The starting design is a 119-residue nanobody that sits against a largely helical face of (d)CMP kinase from Frisingicoccus sp.

Target: MIITIDGYSCQGKSYVGRALAEEMGLEFLATGRLVRYVAFLFNQLQDGISDTEVLLQKAVEIMKSTAVCDIVNCEYLETEETERTLKITSEYPFVFEQVVRVIRAYAADRDIVLDGRFTFNIFPHAHRSYYFRSSVQRRASLEVSSKNMSYDEALRYIAFRDSFEKQYDLPERVQIIDLAPDIRAGDLIQYLKNDIRNEG

Starting nanobody: QVQLVESGGGLVQAGGSLRLSCAASGSIRGINLMGWYRQAPGKQRELVAAIDSNGDTYYADSVKGRFTISRDNAKNTVYLQMNSLKPGDTAVYYCNLERMGELLTLEYWGQGTQVTVSS

Backbone model:
Amino acid sequence: MIITIDGYSCQGKSYVGRALAEEMGLEFLATGRLVRYVAFLFNQLQDGISDTEVLLQKAVEIMKSTAVCDIVNCEYLETEETERTLKITSEYPFVFEQVVRVIRAYAADRDIVLDGRFTFNIFPHAHRSYYFRSSVQRRASLEVSSKNMSYDEALRYIAFRDSFEKQYDLPERVQIIDLAPDIRAGDLIQYLKNDIRNEG
Amino acid sequence: QVQLVESGGGLVQAGGSLRLSCAASGSIRGINLMGWYRQAPGKQRELVAAIDSNGDTYYADSVKGRFTISRDNAKNTVYLQMNSLKPGDTAVYYCNLERMGELLTLEYWGQGTQVTVSS
Repeated sequence: MIITIDGYSCQGKSYVGRALAEEMGLEFLATGRLVRYVAFLFNQLQDGISDTEVLLQKAVEIMKSTAVCDIVNCEYLETEETERTLKITSEYPFVFEQVVRVIRAYAADRDIVLDGRFTFNIFPHAHRSYYFRSSVQRRASLEVSSKNMSYDEALRYIAFRDSFEKQYDLPERVQIIDLAPDIRAGDLIQYLKNDIRNEG
Repeated sequence: QVQLVESGGGLVQAGGSLRLSCAASGSIRGINLMGWYRQAPGKQRELVAAIDSNGDTYYADSVKGRFTISRDNAKNTVYLQMNSLKPGDTAVYYCNLERMGELLTLEYWGQGTQVTVSS
């Protein structure tokens, strides 16, 4: 059984995905941590003289030979240094392609919840695919704060962003979950469990 | 590595016009969003205008009708035509690029260009 949970980075998504997996006896993978691990390895391999692509190839080979549980438990994936390096790794499509291959191989024989952005594309035959989206109110409040705009401006910006993001062509099989501002993680987990079990 | 280079800032009298340009160097792949932010001294940076890779636009209320954002996808360049400038438009203007990847969203900033509007 494969379940995908995707969406824009919103508070609590990975927590809900992990808790859902635990309550249903499924494994859990935060897929973004694999790309971060490649960036982390790239930084460790820096020698000041080697070509960027060569170092990324070496980092990818090490990632491919590393147990996935060790990758996802690495403590240094959330650093500012790693964030800066992600801009470099994103310019080399082979990095993403190899990460996707590792994800597919890992999930092939497992009952698993996958947390990411567009993992529903990696697993088009997942038992369930969910796309988490924060409420318009919460998203608007974040835009007011981060972009110094009025609430009405934030609503227009959100409409602009949502129209733009539809270019990802969310398939009909992907269920959009609009998170109410006051939603409790426990209630959401229970809803997902019931949805997964009722159509199985 | 993507680098953003702004140009076109300067000193102008109120009621005047300026055109800002921002060229993105390096490989830009996939769906992206370009825009302009501005920051006056002692104030928080604010979004002025944005344009996506399809040409759809957003404008802050303070500049709507006066500023026009446009882009040239072949050159990976975004422009901001600023008309009817006011002293309150005085700020450092920053170019921004947001790239939508399958696992990550990445954000890039230019160094900024000064716009000063004298009364």

Numbering runs sequentially along each chain, without an antibody scheme. All structures and binding outcomes here are computed, and none has been tested by experiment.

The nanobody's CDR2 and nearby framework lie along the target's K147 to Q167 stretch. CDR3 reaches the target's V35, K87, F96 and R117, while CDR1 meets P93 on one side and F164 on the other. Each mutant is built on the best design so far, the parent. Substituted residues always belong to the nanobody, and the residues they touch belong to the target.

Are A50V, I51M, D52H and E98D bad news for binding? A50 rests on the target's F160, I51 grazes it, D52 meets F160 and F164, and E98 forms a salt bridge with R161.

Prediction: Yes, binding suffers badly. The mutant has no reliable pose, so its contacts cannot be read. Crowding at F160 or an acid too short to reach R161 could be responsible.

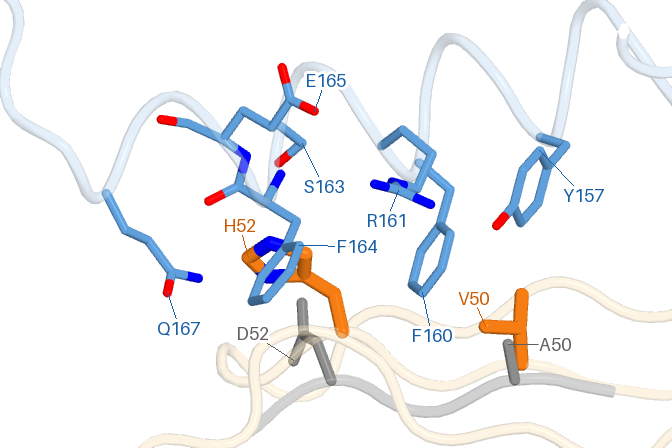
D52H and A50V are overlaid on the parent's pose near F160 and F164, with old side chains gray, new ones orange and target residues blue. These views use one predicted model apiece and draw its polar contacts as dashes; a bond that most other predictions lack is treated as absent in the text.

What should we expect from Y58G, G101R and E107N? Y58 lies against the target's M149, R156, Y157 and F160, G101 brushes R117 and F118, and E107's backbone hydrogen-bonds to K87.

Prediction: Binding is likely much impaired, and no trustworthy pose emerges. Glycine removes a broadly engaged ring, and the new arginine may be repelled by the target's R117.

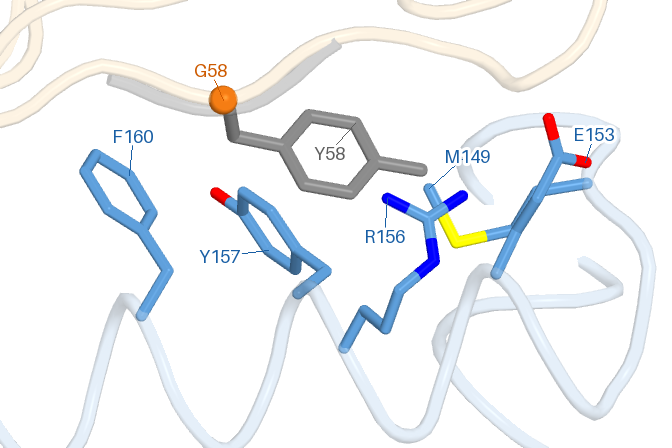
Y58G is overlaid on the parent's pose beside M149, R156, Y157 and F160.

Do S53H, T57S and Y58S hurt binding? S53 and T57 only skim the target's F164 and F160 respectively, while Y58 fills the patch around Y157.

Prediction: Yes, they hurt it greatly. Placement is again uncertain, and the starting design remains the parent. Losing the ring at 58 is a suspect shared with the previous mutant.

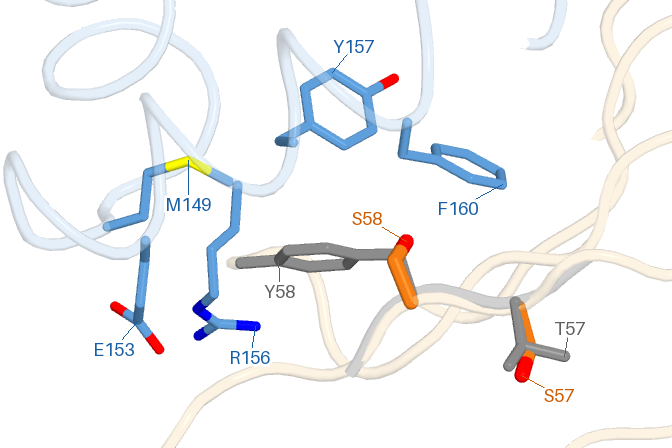
Y58S and T57S are overlaid on the parent's pose near R156, Y157 and F160.

How does predicted affinity change with Y58F, G101L and Y108W? Y58 occupies that same patch, G101 hardly reaches the target's R117 and F118, and Y108 leans on K87.

Prediction: Affinity rises, and this mutant becomes the parent. F58 keeps the tyrosine's partners, suggesting that the hydroxyl is dispensable. W108 stays on K87, and L101 makes only glancing contact. The nanobody's L104 gains V35, while its L106 loses K87 and S90. These shifts do not clearly explain the gain.

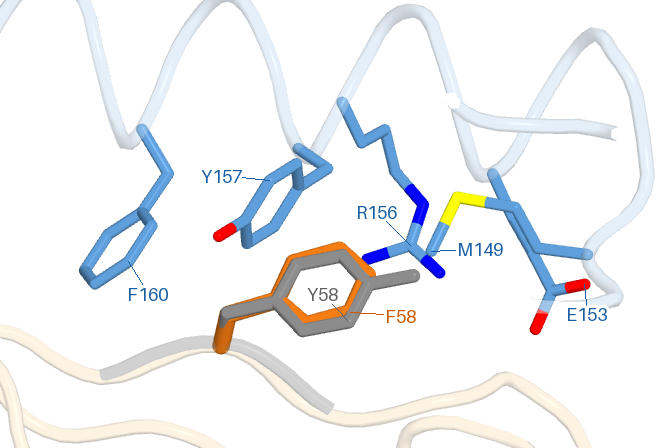
Y58F is shown with M149, R156, Y157 and F160.

What impact do E98K, M100I and L103I have on binding strength? E98 pairs with the target's R161. M100 contacts F164, E165 and Y168, hydrogen-bonding to the last through its backbone, and L103 touches V35, F96 and V99.

Prediction: Binding strength decreases. K98 finds no stable partner, as might be expected of a positive charge near arginine. I100 gains F118 but loses E165 and the hydrogen bond, and the isoleucine at 103 trades its hydrophobic partners for G32. Any of these losses could matter.

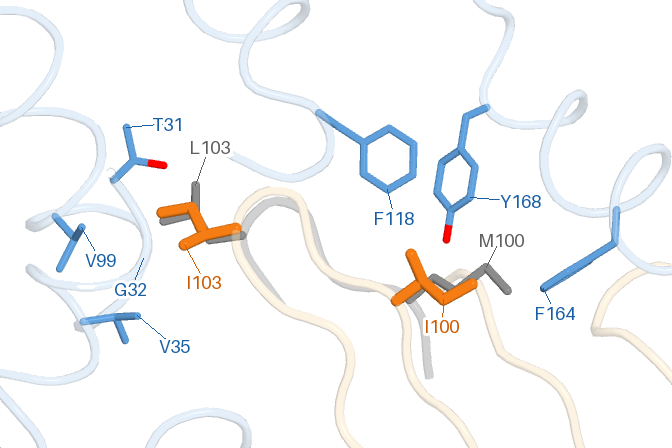
L103I and M100I are shown with G32, V35, V99, F118, F164 and Y168.

Do R29W, I31P, M100W and E102P spell trouble for binding? R29 grazes the target's S90, P93 and F96, and I31 meets F164 and Y168. M100 spans F164, E165 and Y168, and E102 makes a backbone hydrogen bond with F118.

Prediction: No, binding rises, and all four are carried forward. W29 settles against S90, P93 and F96 and hydrogen-bonds to the S90 backbone. W100 adds F118 to methionine's partners, P31 keeps isoleucine's, and P102 meets F96. The backbone bonds at 100 and 102 go, but broad rings on hydrophobic surfaces probably compensate, and the prolines may steady the loops.

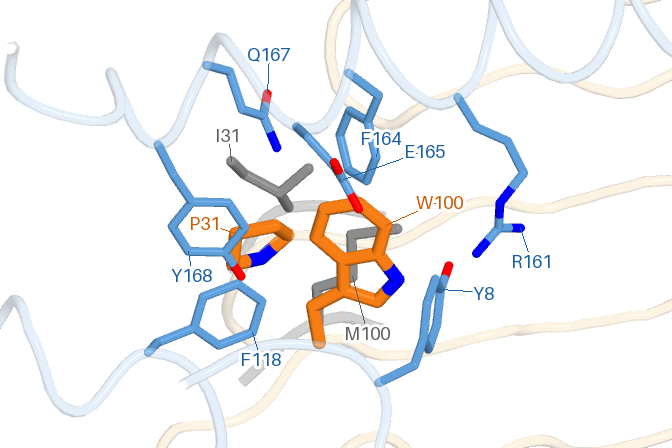
M100W and I31P are shown with F118, F164, E165 and Y168.

How should S27R, D52W and R99L compare with the parent? S27 touches the target's E91 and bonds to it through the backbone, D52 lies on F160 and F164, and R99 hydrogen-bonds to S90.

Prediction: Binding is likely improved, making this the new parent. W52 covers F160, R161 and F164 and hydrogen-bonds to the F160 backbone. An indole plausibly suits these aromatic neighbours better than a carboxylate does. R27 keeps E91 and adds P93, while L99 gives up the bonds to S90.

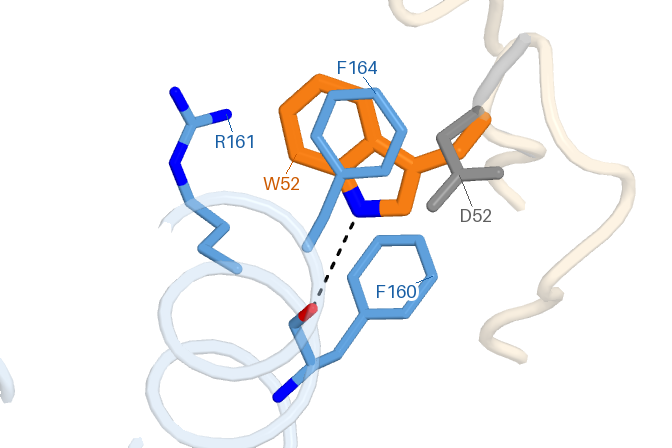
D52W is shown with F160, R161 and F164.

Is binding harmed by R27S, W52T and W108Y? R27 reaches the target's E91 and P93, W52 covers F160, R161 and F164, and W108 rests on K87 and S90.

Prediction: Yes, binding weakens. T52 loses R161 and the hydrogen bond to F160, and S27 loses P93. Y108 keeps K87 and hydrogen-bonds to S90, but this apparently cannot offset the smaller side chains.

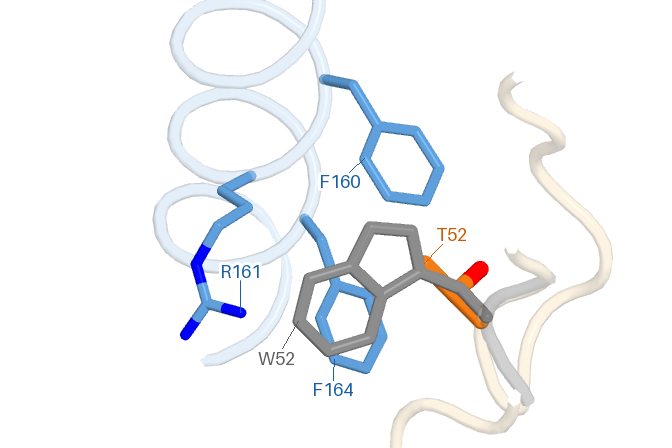
W52T is shown with F160, R161 and F164.

Where do G26E, P31R and F58T take predicted affinity? G26 lies at the fringe of the target's E91, P31 touches F164 and Y168, and F58 sits among M149, R156, Y157 and F160.

Prediction: Affinity falls steeply, with no dependable pose. The missing ring at 58 is again a candidate, though an acid near E91 or a charge on the aromatic patch could also contribute.

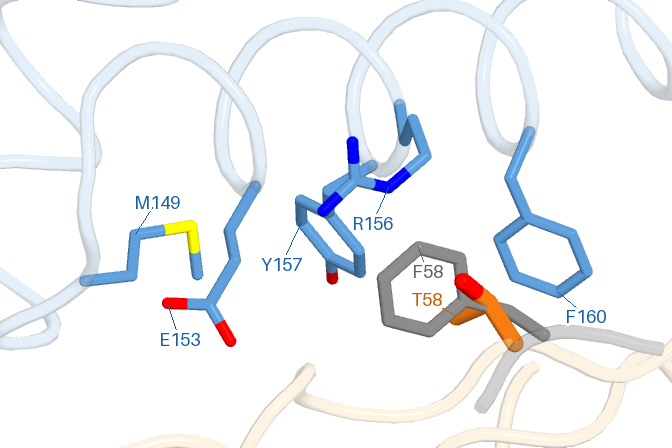
F58T is shown with M149, R156, Y157 and F160.

What do W29F, W52D and L106I do to binding strength? W29 bonds to the target's S90 backbone and lies on P93 and F96. W52 spans F160, R161 and F164, and L106 touches L86 and K87.

Prediction: Binding strength decreases. I106 keeps leucine's partners, but F29 contacts E91 and P93 without F96, and D52 loses R161. Neither replacement has the indole NH, which probably explains why both hydrogen bonds to the target's backbone disappear.

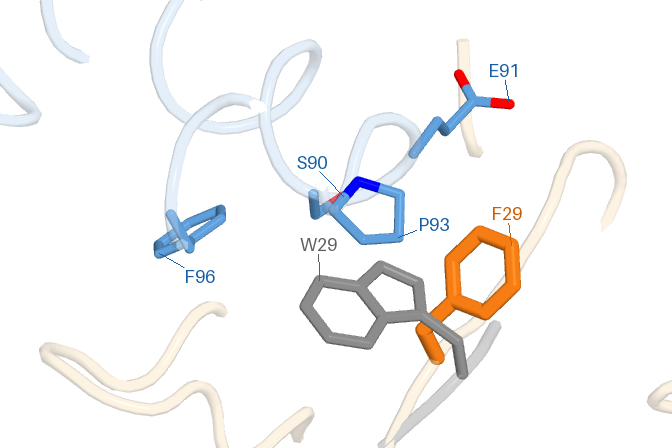
W29F is shown with S90, E91, P93 and F96.

Are A50T, I51F and D56N bad news? A50 sits against the target's F160, I51 just reaches it, and D56 brushes F160 and Q167.

Prediction: Yes, binding suffers severely. T50 and N56 both contact F160, while F51 has no lasting contact. The interface changes do little to explain so large a drop. Position 51 usually faces a nanobody's core, so phenylalanine might distort CDR2.

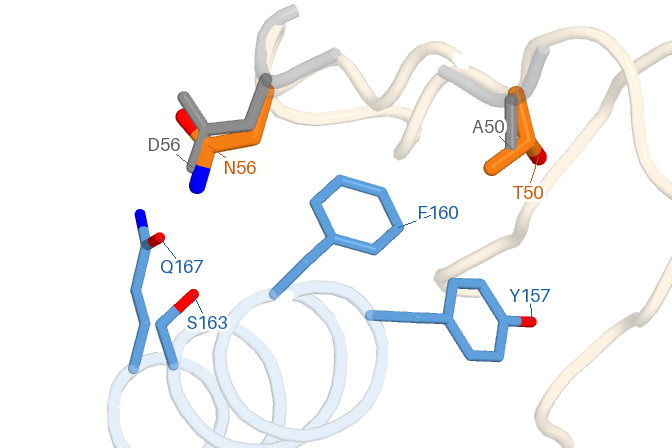
D56N and A50T are shown near Y157, F160 and Q167.

What outcome is expected for P31L, W52D and W100R? P31 meets the target's F164 and Y168, W52 lies across F160, R161 and F164, and W100 contacts F118, F164, E165 and Y168.

Prediction: Binding is likely impaired. L31 keeps proline's partners, but D52 holds only F164. R100 forms a salt bridge with E165, yet loses F118 and comes close to the positively charged R161. The new ion pair seems a poor exchange for two tryptophans.

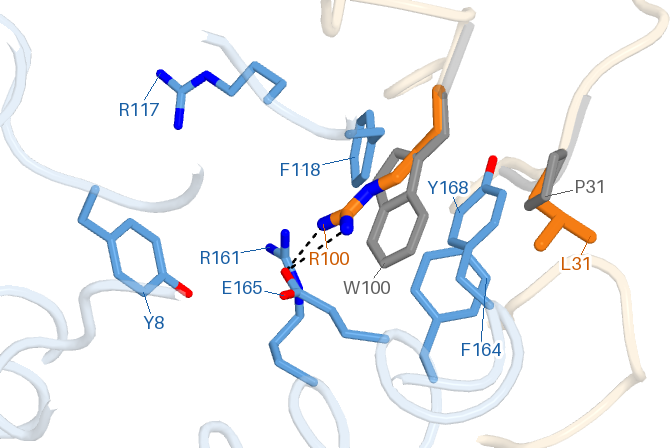
W100R and P31L are shown with F118, R161, F164, E165 and Y168.

Do G26S, P31N, L33P and E107D hurt? G26 skims the target's E91, P31 rests on F164 and Y168, L33 touches F160, and E107's backbone bonds to K87.

Prediction: Yes, binding is hurt considerably. S26 has no persistent contact, and N31, P33 and D107 merely graze F164, R161 and K87 respectively. A polar residue at 31 and a backbone-restricting proline at 33 may loosen CDR1's hold on the aromatic surface.

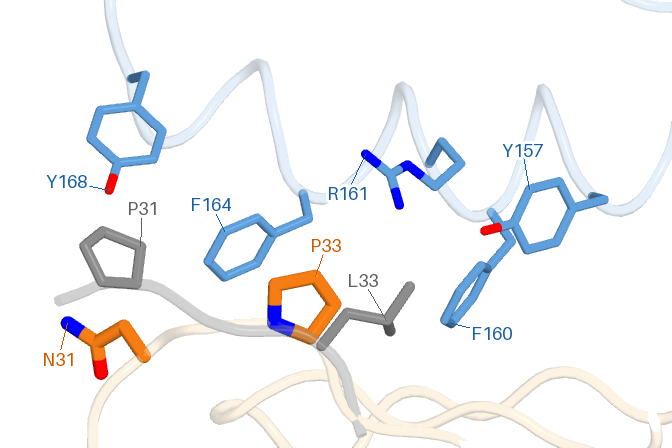
P31N and L33P are shown with F160, R161, F164 and Y168.

How does predicted affinity respond to R27S, W29F, W52D and W108Y? R27 contacts the target's E91 and P93, and W108 touches K87 and S90. W29 and W52 hydrogen-bond to the backbones of S90 and F160.

Prediction: Affinity falls. S27 scarcely reaches the target, and although F29 and D52 keep aromatic partners, both hydrogen bonds vanish. Y108 adds bonds to K87 and S90, apparently without making up the difference.

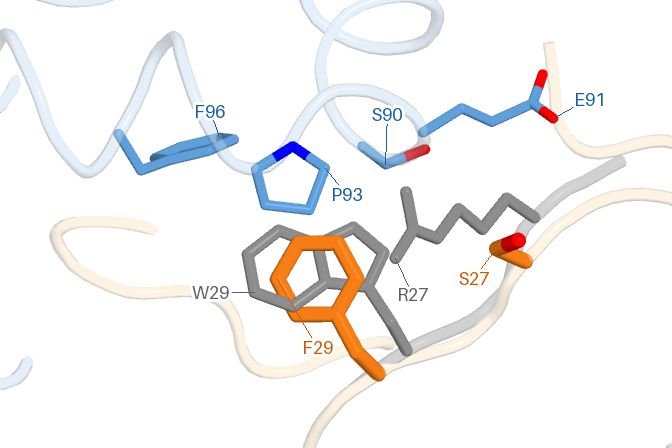
W29F and R27S are shown with S90, E91, P93 and F96.

What is the effect of S53F, D56I and F58V on binding strength? S53 brushes the target's F164, D56 skims F160 and Q167, and F58 contacts M149, R156, Y157 and F160.

Prediction: Binding strength decreases sharply. F53 gains Y168 and I56 gains F164, but V58 retains only F160, and framework contacts around the target's N148 rearrange. Hydrophobicity alone seems insufficient at 58, where valine lacks a ring's reach.

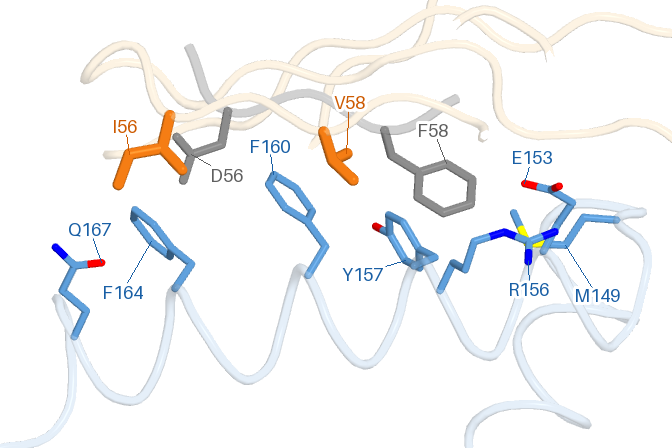
F58V and D56I are shown with M149, R156, Y157, F160 and F164.

The best design is therefore the parent that emerged from S27R, D52W and R99L. It also carries R29W, I31P, Y58F, M100W, G101L, E102P and Y108W. Its modelled interface is confident, and it is predicted to bind far better than the start.

Best design: QVQLVESGGGLVQAGGSLRLSCAASGRIWGPNLMGWYRQAPGKQRELVAAIWSNGDTFYADSVKGRFTISRDNAKNTVYLQMNSLKPGDTAVYYCNLELWLPLLTLEWWGQGTQVTVSS

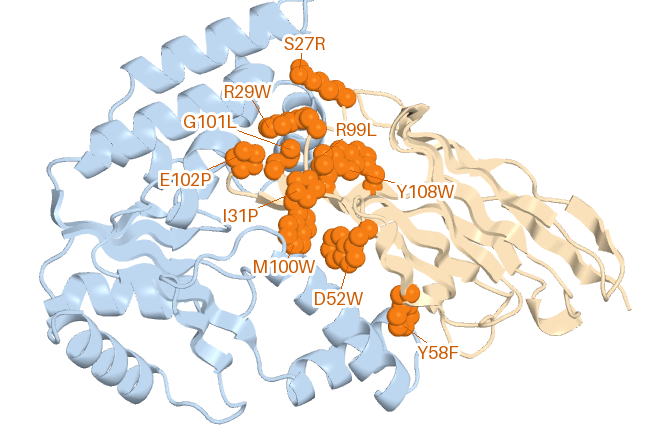
The whole complex is shown with the target pale blue, the nanobody pale orange and side chains that differ from the start as orange spheres.

What does this target want from a binder? Substitutions always came in groups, so each preference is an inference. The predictions favor an aromatic ring at nanobody position 58, against the target's M149, R156, Y157 and F160. They favor tryptophan at 29, 52 and 100, covering the surfaces around the target's F96, F160 and F164, with the first two also bonding to its backbone.

The favored design keeps nonpolar side chains at 31, 33 and 103, arginine at 27 beside the target's E91, and glutamate at 98 to pair with its R161. It also retains the framework contacts of L47 with the target's K147 and of D61 with its R156. The predictions argue against small residues at 58, shrinking those tryptophans, polar residues at 31, proline at 33, larger residues at 50 and 51, and positive charge near the target's R161.